The target is a serine/threonine protein kinase from Mycobacteriaceae, possibly just one domain of it.

Target sequence: MPAQPHTRRTVRARTAVGFLGAAGALAIASPAAAQPNIATDHNGYVGTAAYCQGSAAAVAFGRTTEALVAICKAPDGELQYRGVRLSDESALMLTATADDSGGFTAANGDVVYDVSSAELLVAEGGKTLHRQPMLQYYAPNNDWSSD

The starting design is a helical minibinder of 94 residues: ESVAEQVRDFHREFRELLQRSPEEAQRYLEEGIEFFRELAEEIFEEIERLPDRRRQRRVRRKANRALRKLFESPDDQREYNDALVDLMLALQFL

Here is the predicted structure of the unmutated complex.
Amino acid sequence: MPAQPHTRRTVRARTAVGFLGAAGALAIASPAAAQPNIATDHNGYVGTAAYCQGSAAAVAFGRTTEALVAICKAPDGELQYRGVRLSDESALMLTATADDSGGFTAANGDVVYDVSSAELLVAEGGKTLHRQPMLQYYAPNNDWSSD
Amino acid sequence: ESVAEQVRDFHREFRELLQRSPEEAQRYLEEGIEFFRELAEEIFEEIERLPDRRRQRRVRRKANRALRKLFESPDDQREYNDALVDLMLALQFL
């Protein structure tokens, strides 16, 4: 089975399609000082895992320099955190709860993700690992209470 | 390259093609049918290697559902993308 373009996994074609992404950050516009521009609608970042699928609706979504996040509310009221790491697009989905300040919290073991209009805060065992300002924050279905 | 990386790479290219040309995205999707048929075998082999039986069952169920949706949606690019996202989310537990 020749490795046509490995092509046999079509995925290989993306390296031949041109100069994609930050790896080529040297002679093109891609990673200069600009943030990736990702389309949004009322349910999140279109096409990404930071998007509320199906019958769920976004109660908040936003991005930092390193991440996309969405908080999705199911018809039964349960909340879900969806996070995407922009460097490799790896994705994480967790149960979320609203906090008293209009933000949201999700946990993966000892790691806690706090989402608010100001920032994404990641902590482990009570110790802050990352604090990243929100560069974008939207609350399309919860305009008057960000609880 | 791991199975999870291969799915993420496929999804990124598909999503980028959709922004430029739904027709090119459709061709890429159709070429992906055989790619995912073979990748599915590797995916389930990796799931079988998970040491935690409860995680193994959960990941298998989620991956199977996502792959079924992906194979059933070749004519709906939005549903196909949704299935790719579902698969990505399932595979992060590998």

The site combines a target loop running from Gly47 to Gln53 with a stretch from Asp88 to Met93, which begins acidic and continues as a more hydrophobic strand. The binder's first helix brings Arg8, Arg12 and Arg15 to the acidic end, while its fourth helix lies along the loop and strand. All structures and outcomes here are computed, and none has been confirmed by experiment. Swaps always refer to binder residues, and each mutant is compared with the working design, the best one so far.

Taken alone, the Gln6Leu mutant may well bind about as tightly as the starting design. Gln6, in the first helix, only grazes target Arg9 and Val11, and leucine finds no lasting partner. The pose shifts and binder Arg8 settles against target Glu89, with no evident benefit. The swap is dropped.

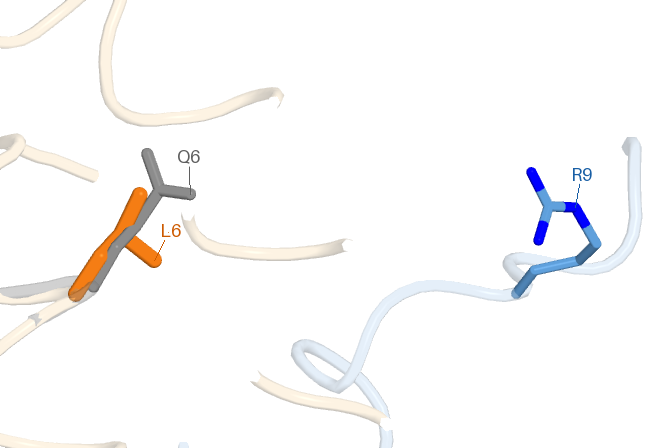
Gln6Leu near target Arg9, with the old side chain gray, the new one orange and the target's residues blue. Throughout, dashed lines are the polar contacts of just the one model drawn; the text follows the consensus of the predictions, so the two can differ.

Were the binder to take on Glu1Gln/Ala40Lys, the predicted result would be an improvement in binding. Neither the N-terminal residue nor position 40, in the second helix, holds a steady target contact before or after. The pose shifts, though, and binder Arg12 gains a salt bridge with target Glu89 and a hydrogen bond to the Asp88 backbone. A less negative binder might suit this acidic patch, but the swaps cannot be credited separately. This becomes the working design.

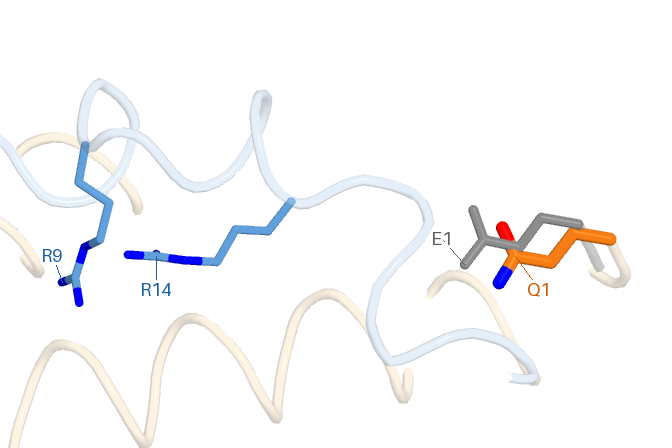
Glu1Gln, shown with target Arg9 and Arg14.

Predicted affinity for Gln19Asn/Val85Phe goes down sharply, and no reliable pose emerges. Gln19, in the first helix, has no regular partner, whereas Val85, in the fourth, rests on target Ala49. A phenyl ring may be too bulky for that spot, although the pairing leaves the cause open. Neither swap is kept.

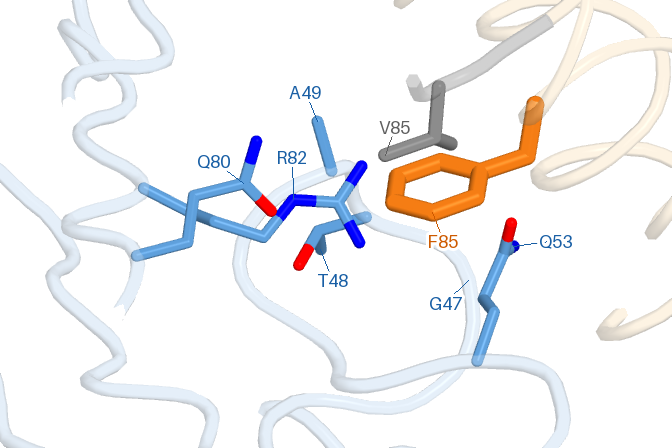
Val85Phe, shown with target Gly47, Thr48, Ala49, Gln53, Gln80 and Arg82.

Given Asp86Gly, the mutant is expected to fall short of the working design in binding. Asp86, in the fourth helix, hydrogen-bonds to target Gln53, which glycine hardly reaches in the shifted pose. Losing a polar, acidic side chain and making the helix more flexible could both contribute. Asp86 stays.

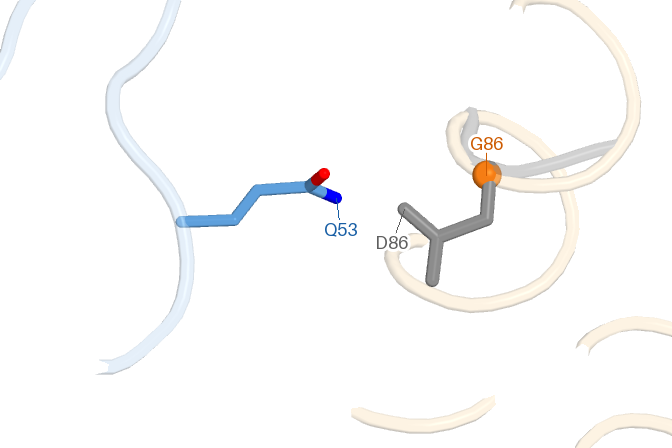
Asp86Gly, shown with target Gln53.

On its own, Leu89Phe may well make the binder hold the target more tightly. Leucine at this fourth-helix position lies against target Ala91, Leu92 and Met93. Phenylalanine keeps those contacts and also reaches Ala49 and Arg82, suggesting that the larger nonpolar ring fills the space between strand and loop better. As the pose adjusts, binder Arg8 gains a salt bridge with target Asp88, while binder Asp86 loses its hydrogen bond to Gln53. Phe89 joins the working design.

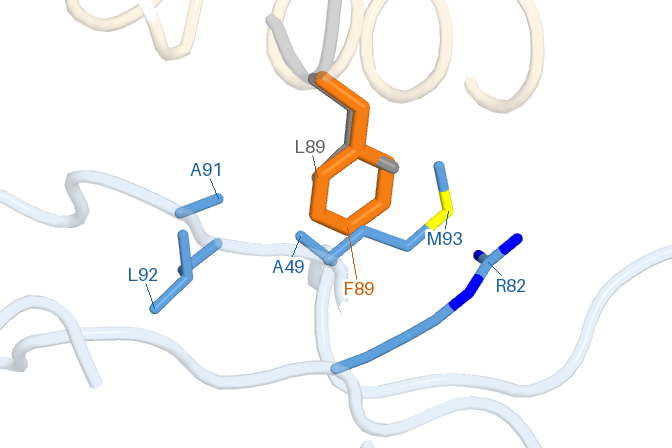
Leu89Phe, with the old binder laid onto the new pose, beside target Ala49, Arg82, Ala91, Leu92 and Met93.

With Glu31Arg/Gln92Leu, the predicted result is a large loss of binding, with no dependable pose. Glu31, in the second helix, makes no stable contact. Gln92, in the binder's C-terminal loop, leans on target Leu92 and hydrogen-bonds to the Met93 backbone. Leucine's side chain cannot form such a bond, a plausible but unisolated cause. Both swaps are discarded.

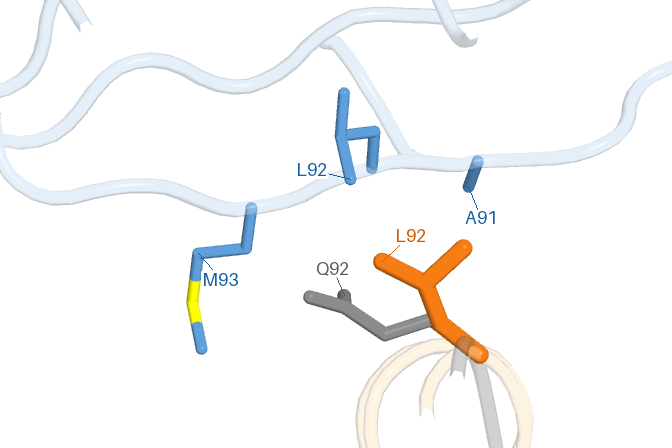
Gln92Leu from Glu31Arg/Gln92Leu, laid onto the earlier pose beside target Ala91, Leu92 and Met93.

Predicted affinity for Asp82His/Gln92Leu falls steeply, again without a credible pose. Asp82, in the fourth helix, fits against target Gln53 and hydrogen-bonds to it through both backbone and side chain, an arrangement that a bulkier histidine could disturb. Gln92Leu is shared with the previous mutant, which casts suspicion on it without clearing either companion. The working design is unchanged.

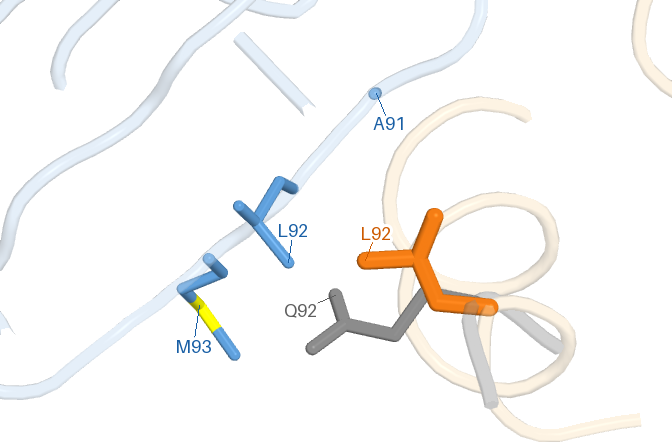
Gln92Leu from Asp82His/Gln92Leu, laid onto the earlier pose beside target Ala91, Leu92 and Met93.

Given Phe35Tyr/Pro74Glu, the mutant is expected to surpass the working design in binding. Phe35, in the second helix, has by now lost its initial contacts with target Arg9 and Val11, and tyrosine makes no steady ones. Loop position 74 has none with either side chain. The pose moves and binder Arg8 gives up its hydrogen bond to the target's Asp88 backbone, so the contacts do not explain the gain. Both swaps are carried forward.

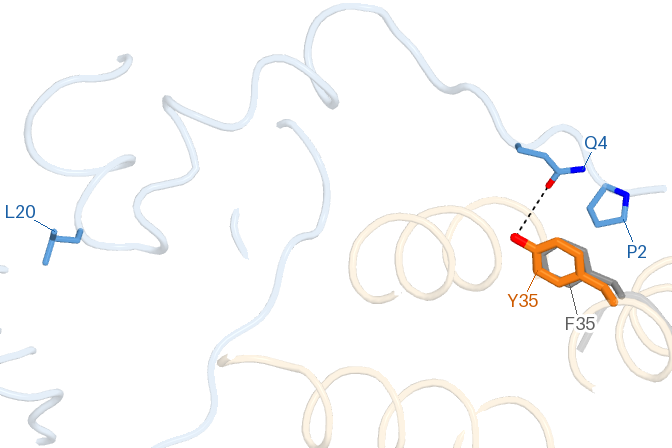
Phe35Tyr, shown with target Pro2, Gln4 and Leu20.

The Asp86Gly/Phe89Tyr mutant may well bind far less tightly, and it has no trustworthy pose. Asp86 now only brushes target Gln53, but glycine here was already unfavorable alone. Tyrosine adds a hydroxyl to the ring nestled among target Ala49, Arg82, Ala91, Leu92 and Met93, where it may lack room or a hydrogen-bond partner. Its share of the loss is unknown, and the pair is set aside.

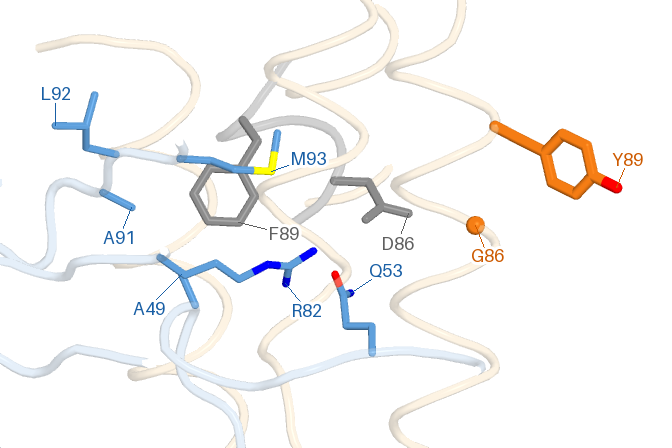
Asp86Gly/Phe89Tyr, laid onto the earlier pose beside target Ala49, Gln53, Arg82, Ala91, Leu92 and Met93.

Were the binder to take on Tyr35Phe/Asp86Glu, the model suggests essentially no change in binding. Position 35 still has no steady partner, and glutamate skims target Gln53 as aspartate does, preserving the negative charge. Binder Asp82 loses its packing and side-chain hydrogen bond with Gln53 at no apparent net cost. The working design keeps Tyr35 and Asp86.

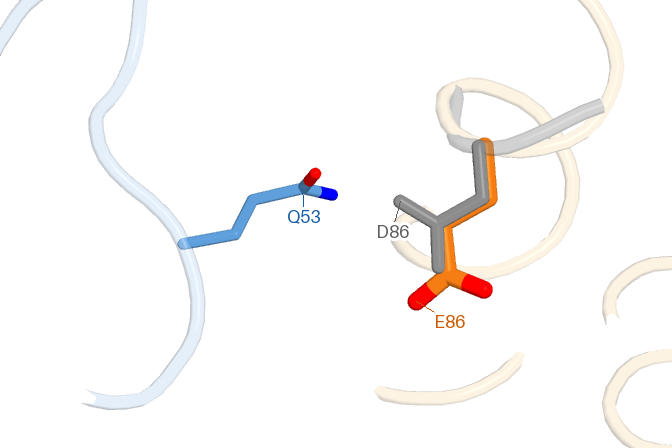
Asp86Glu, shown with target Gln53.

Predicted affinity for Asp86Lys drops a long way, and the complex can no longer be placed with confidence. The faint contact between Asp86 and target Gln53 cannot account for so much. With glutamate tolerated and both glycine and lysine unfavorable, the likeliest inference is that negative charge matters here, whether to the interface or to the binder's own fold. The swap is rejected.

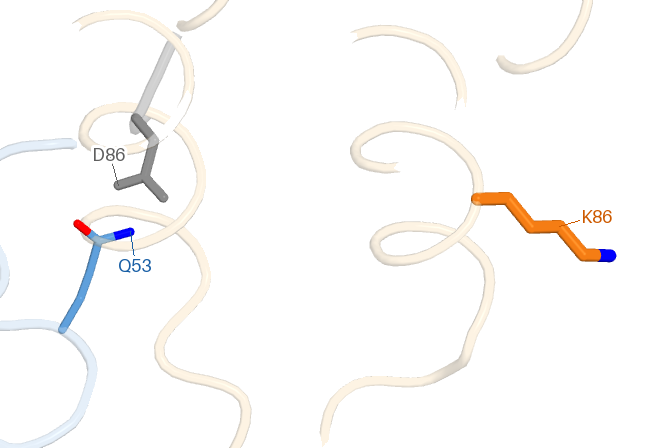
Asp86Lys, laid onto the earlier pose beside target Gln53.

Given Phe10Tyr/Glu16Arg, the mutant is expected to roughly equal the working design in binding. Both positions are in the first helix, and position 10 has no steady contact before or after. Glu16 sits near the like-charged target Glu89; arginine removes that proximity but forms no salt bridge. In the shifted pose, binder Arg12 trades its hydrogen bond to the target's Asp88 backbone for one to the Ser87 backbone. Neither swap is adopted.

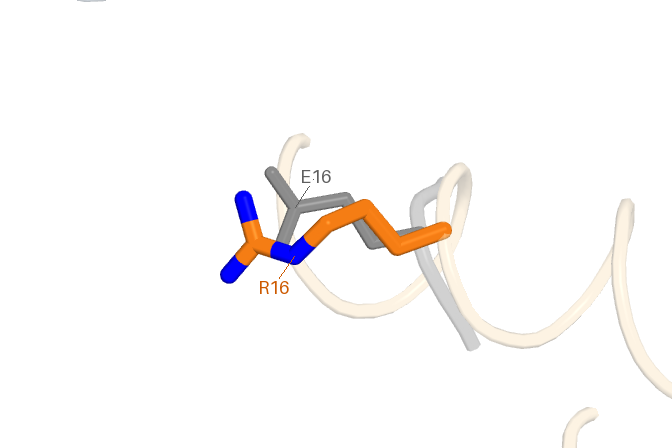
Glu16Arg, with no target residue close enough to be drawn.

Taken alone, Asn81Ser may well weaken binding. Asn81, in the fourth helix, hydrogen-bonds to the backbone of target Gly47, and serine appears too short to do so, making only glancing contact. The pose shifts, and binder Arg15 also loses its packing on Gly47. Asn81 is retained.

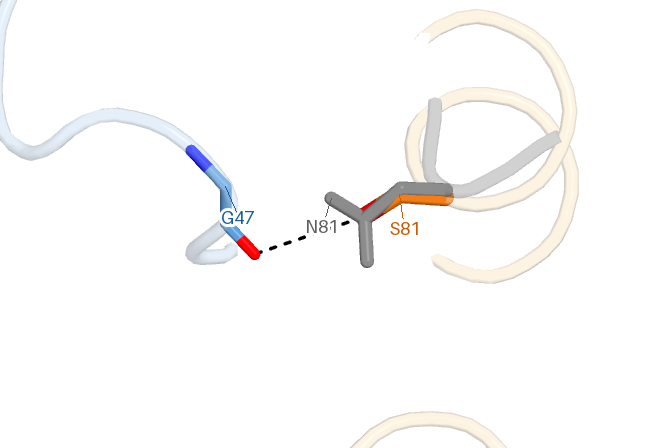
Asn81Ser, with the old binder laid onto the new pose, beside target Gly47.

With Asp9Glu/Phe89His, the predicted result is a severe loss of binding. Position 9, in the first helix, has no persistent contact either way. His89 still meets target Ala91 and Met93 but loses Ala49, Arg82 and Leu92. As the pose moves, binder Arg8 loses its salt bridge with Asp88 and its packing on Glu89, and Arg12 loses its bond to the Asp88 backbone. The smaller, more polar ring is the probable cause, though it is not tested alone. The mutant is dropped.

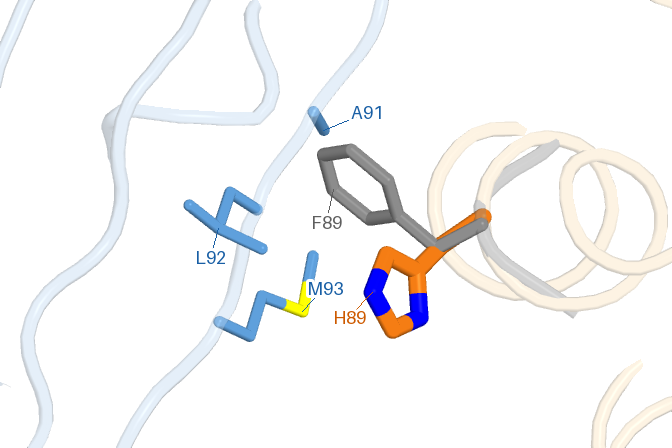
Phe89His, with the old binder laid onto the new pose, beside target Ala91, Leu92 and Met93.

Predicted affinity for Arg12Glu/Tyr35Pro plunges, leaving no convincing pose. Arg12 hydrogen-bonds to the target's Asp88 backbone and lies against Glu89, so glutamate would bring negative charge to an acidic patch. Tyr35 has no steady target contact, but proline could break the second helix. Either might suffice, and neither is kept.

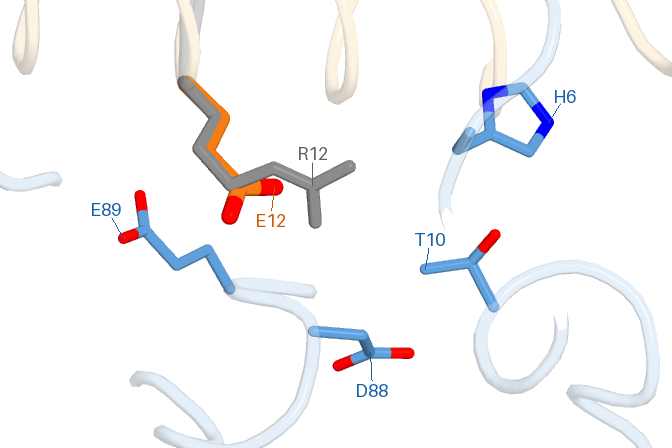
Arg12Glu, laid onto the earlier pose beside target His6, Thr10, Asp88 and Glu89.

Given Tyr35Phe/Gln92Trp, the mutant is expected to fall far short of the working design in binding, and its pose is unresolved. Tyr35Phe, which has no steady contact to lose, was tolerated alongside Asp86Glu, so suspicion falls on position 92. Gln92 packs against target Met93 and hydrogen-bonds to its backbone, a fit that bulky tryptophan is unlikely to reproduce. The working design stands.

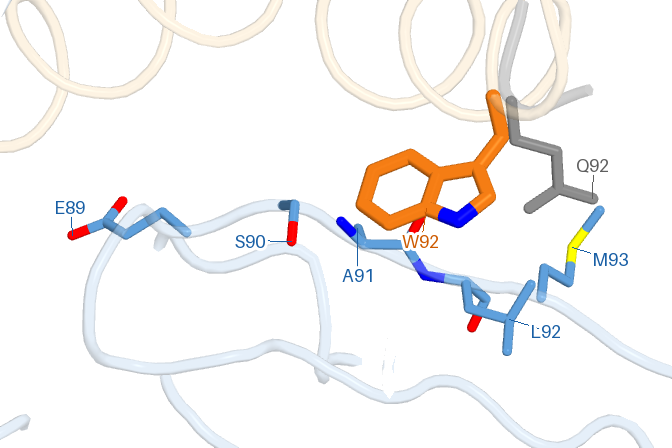
Gln92Trp, laid onto the earlier pose beside target Glu89, Ser90, Ala91, Leu92 and Met93.

The best design overall carries Glu1Gln/Phe35Tyr/Ala40Lys/Pro74Glu/Leu89Phe. It is predicted to bind far better than the start, with a confidently modelled interface.

Final sequence: QSVAEQVRDFHREFRELLQRSPEEAQRYLEEGIEYFRELKEEIFEEIERLPDRRRQRRVRRKANRALRKLFESEDDQREYNDALVDLMFALQFL

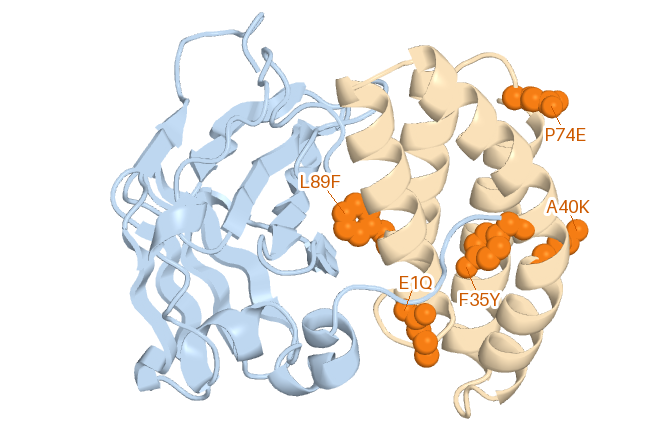
The final complex, with the target pale blue, the binder pale orange and the side chains that differ from the start as orange spheres.

For this target, the predictions favor a large nonpolar side chain at binder position 89, where phenylalanine spans target Ala49, Arg82 and Ala91 to Met93. Nearby, a compact Val85 covers Ala49, and binder Phe93 rests on target Leu92 and Asn108. They also favor positive charge facing target Asp88 and Glu89, supplied by Arg8, Arg12 and Arg15. Polar side chains secure the rest: His11 and Asn81 bond to the Gly47 backbone, Asp82 to Gln53 and Gln92 to the Met93 backbone. Position 86 fares best when acidic, despite its slight contact.

On single-swap evidence, the predictions argue against serine at binder position 81 and glycine or lysine at 86. Paired swaps suggest, less firmly, avoiding polar rings at 89, bulk at 85, histidine at 82, hydrophobic replacements at 92, an acid at 12 and proline in the second helix. The paired swaps retained at positions 1, 35, 40 and 74 accompany predicted gains without steady target contacts, so they offer no clear side-chain rule.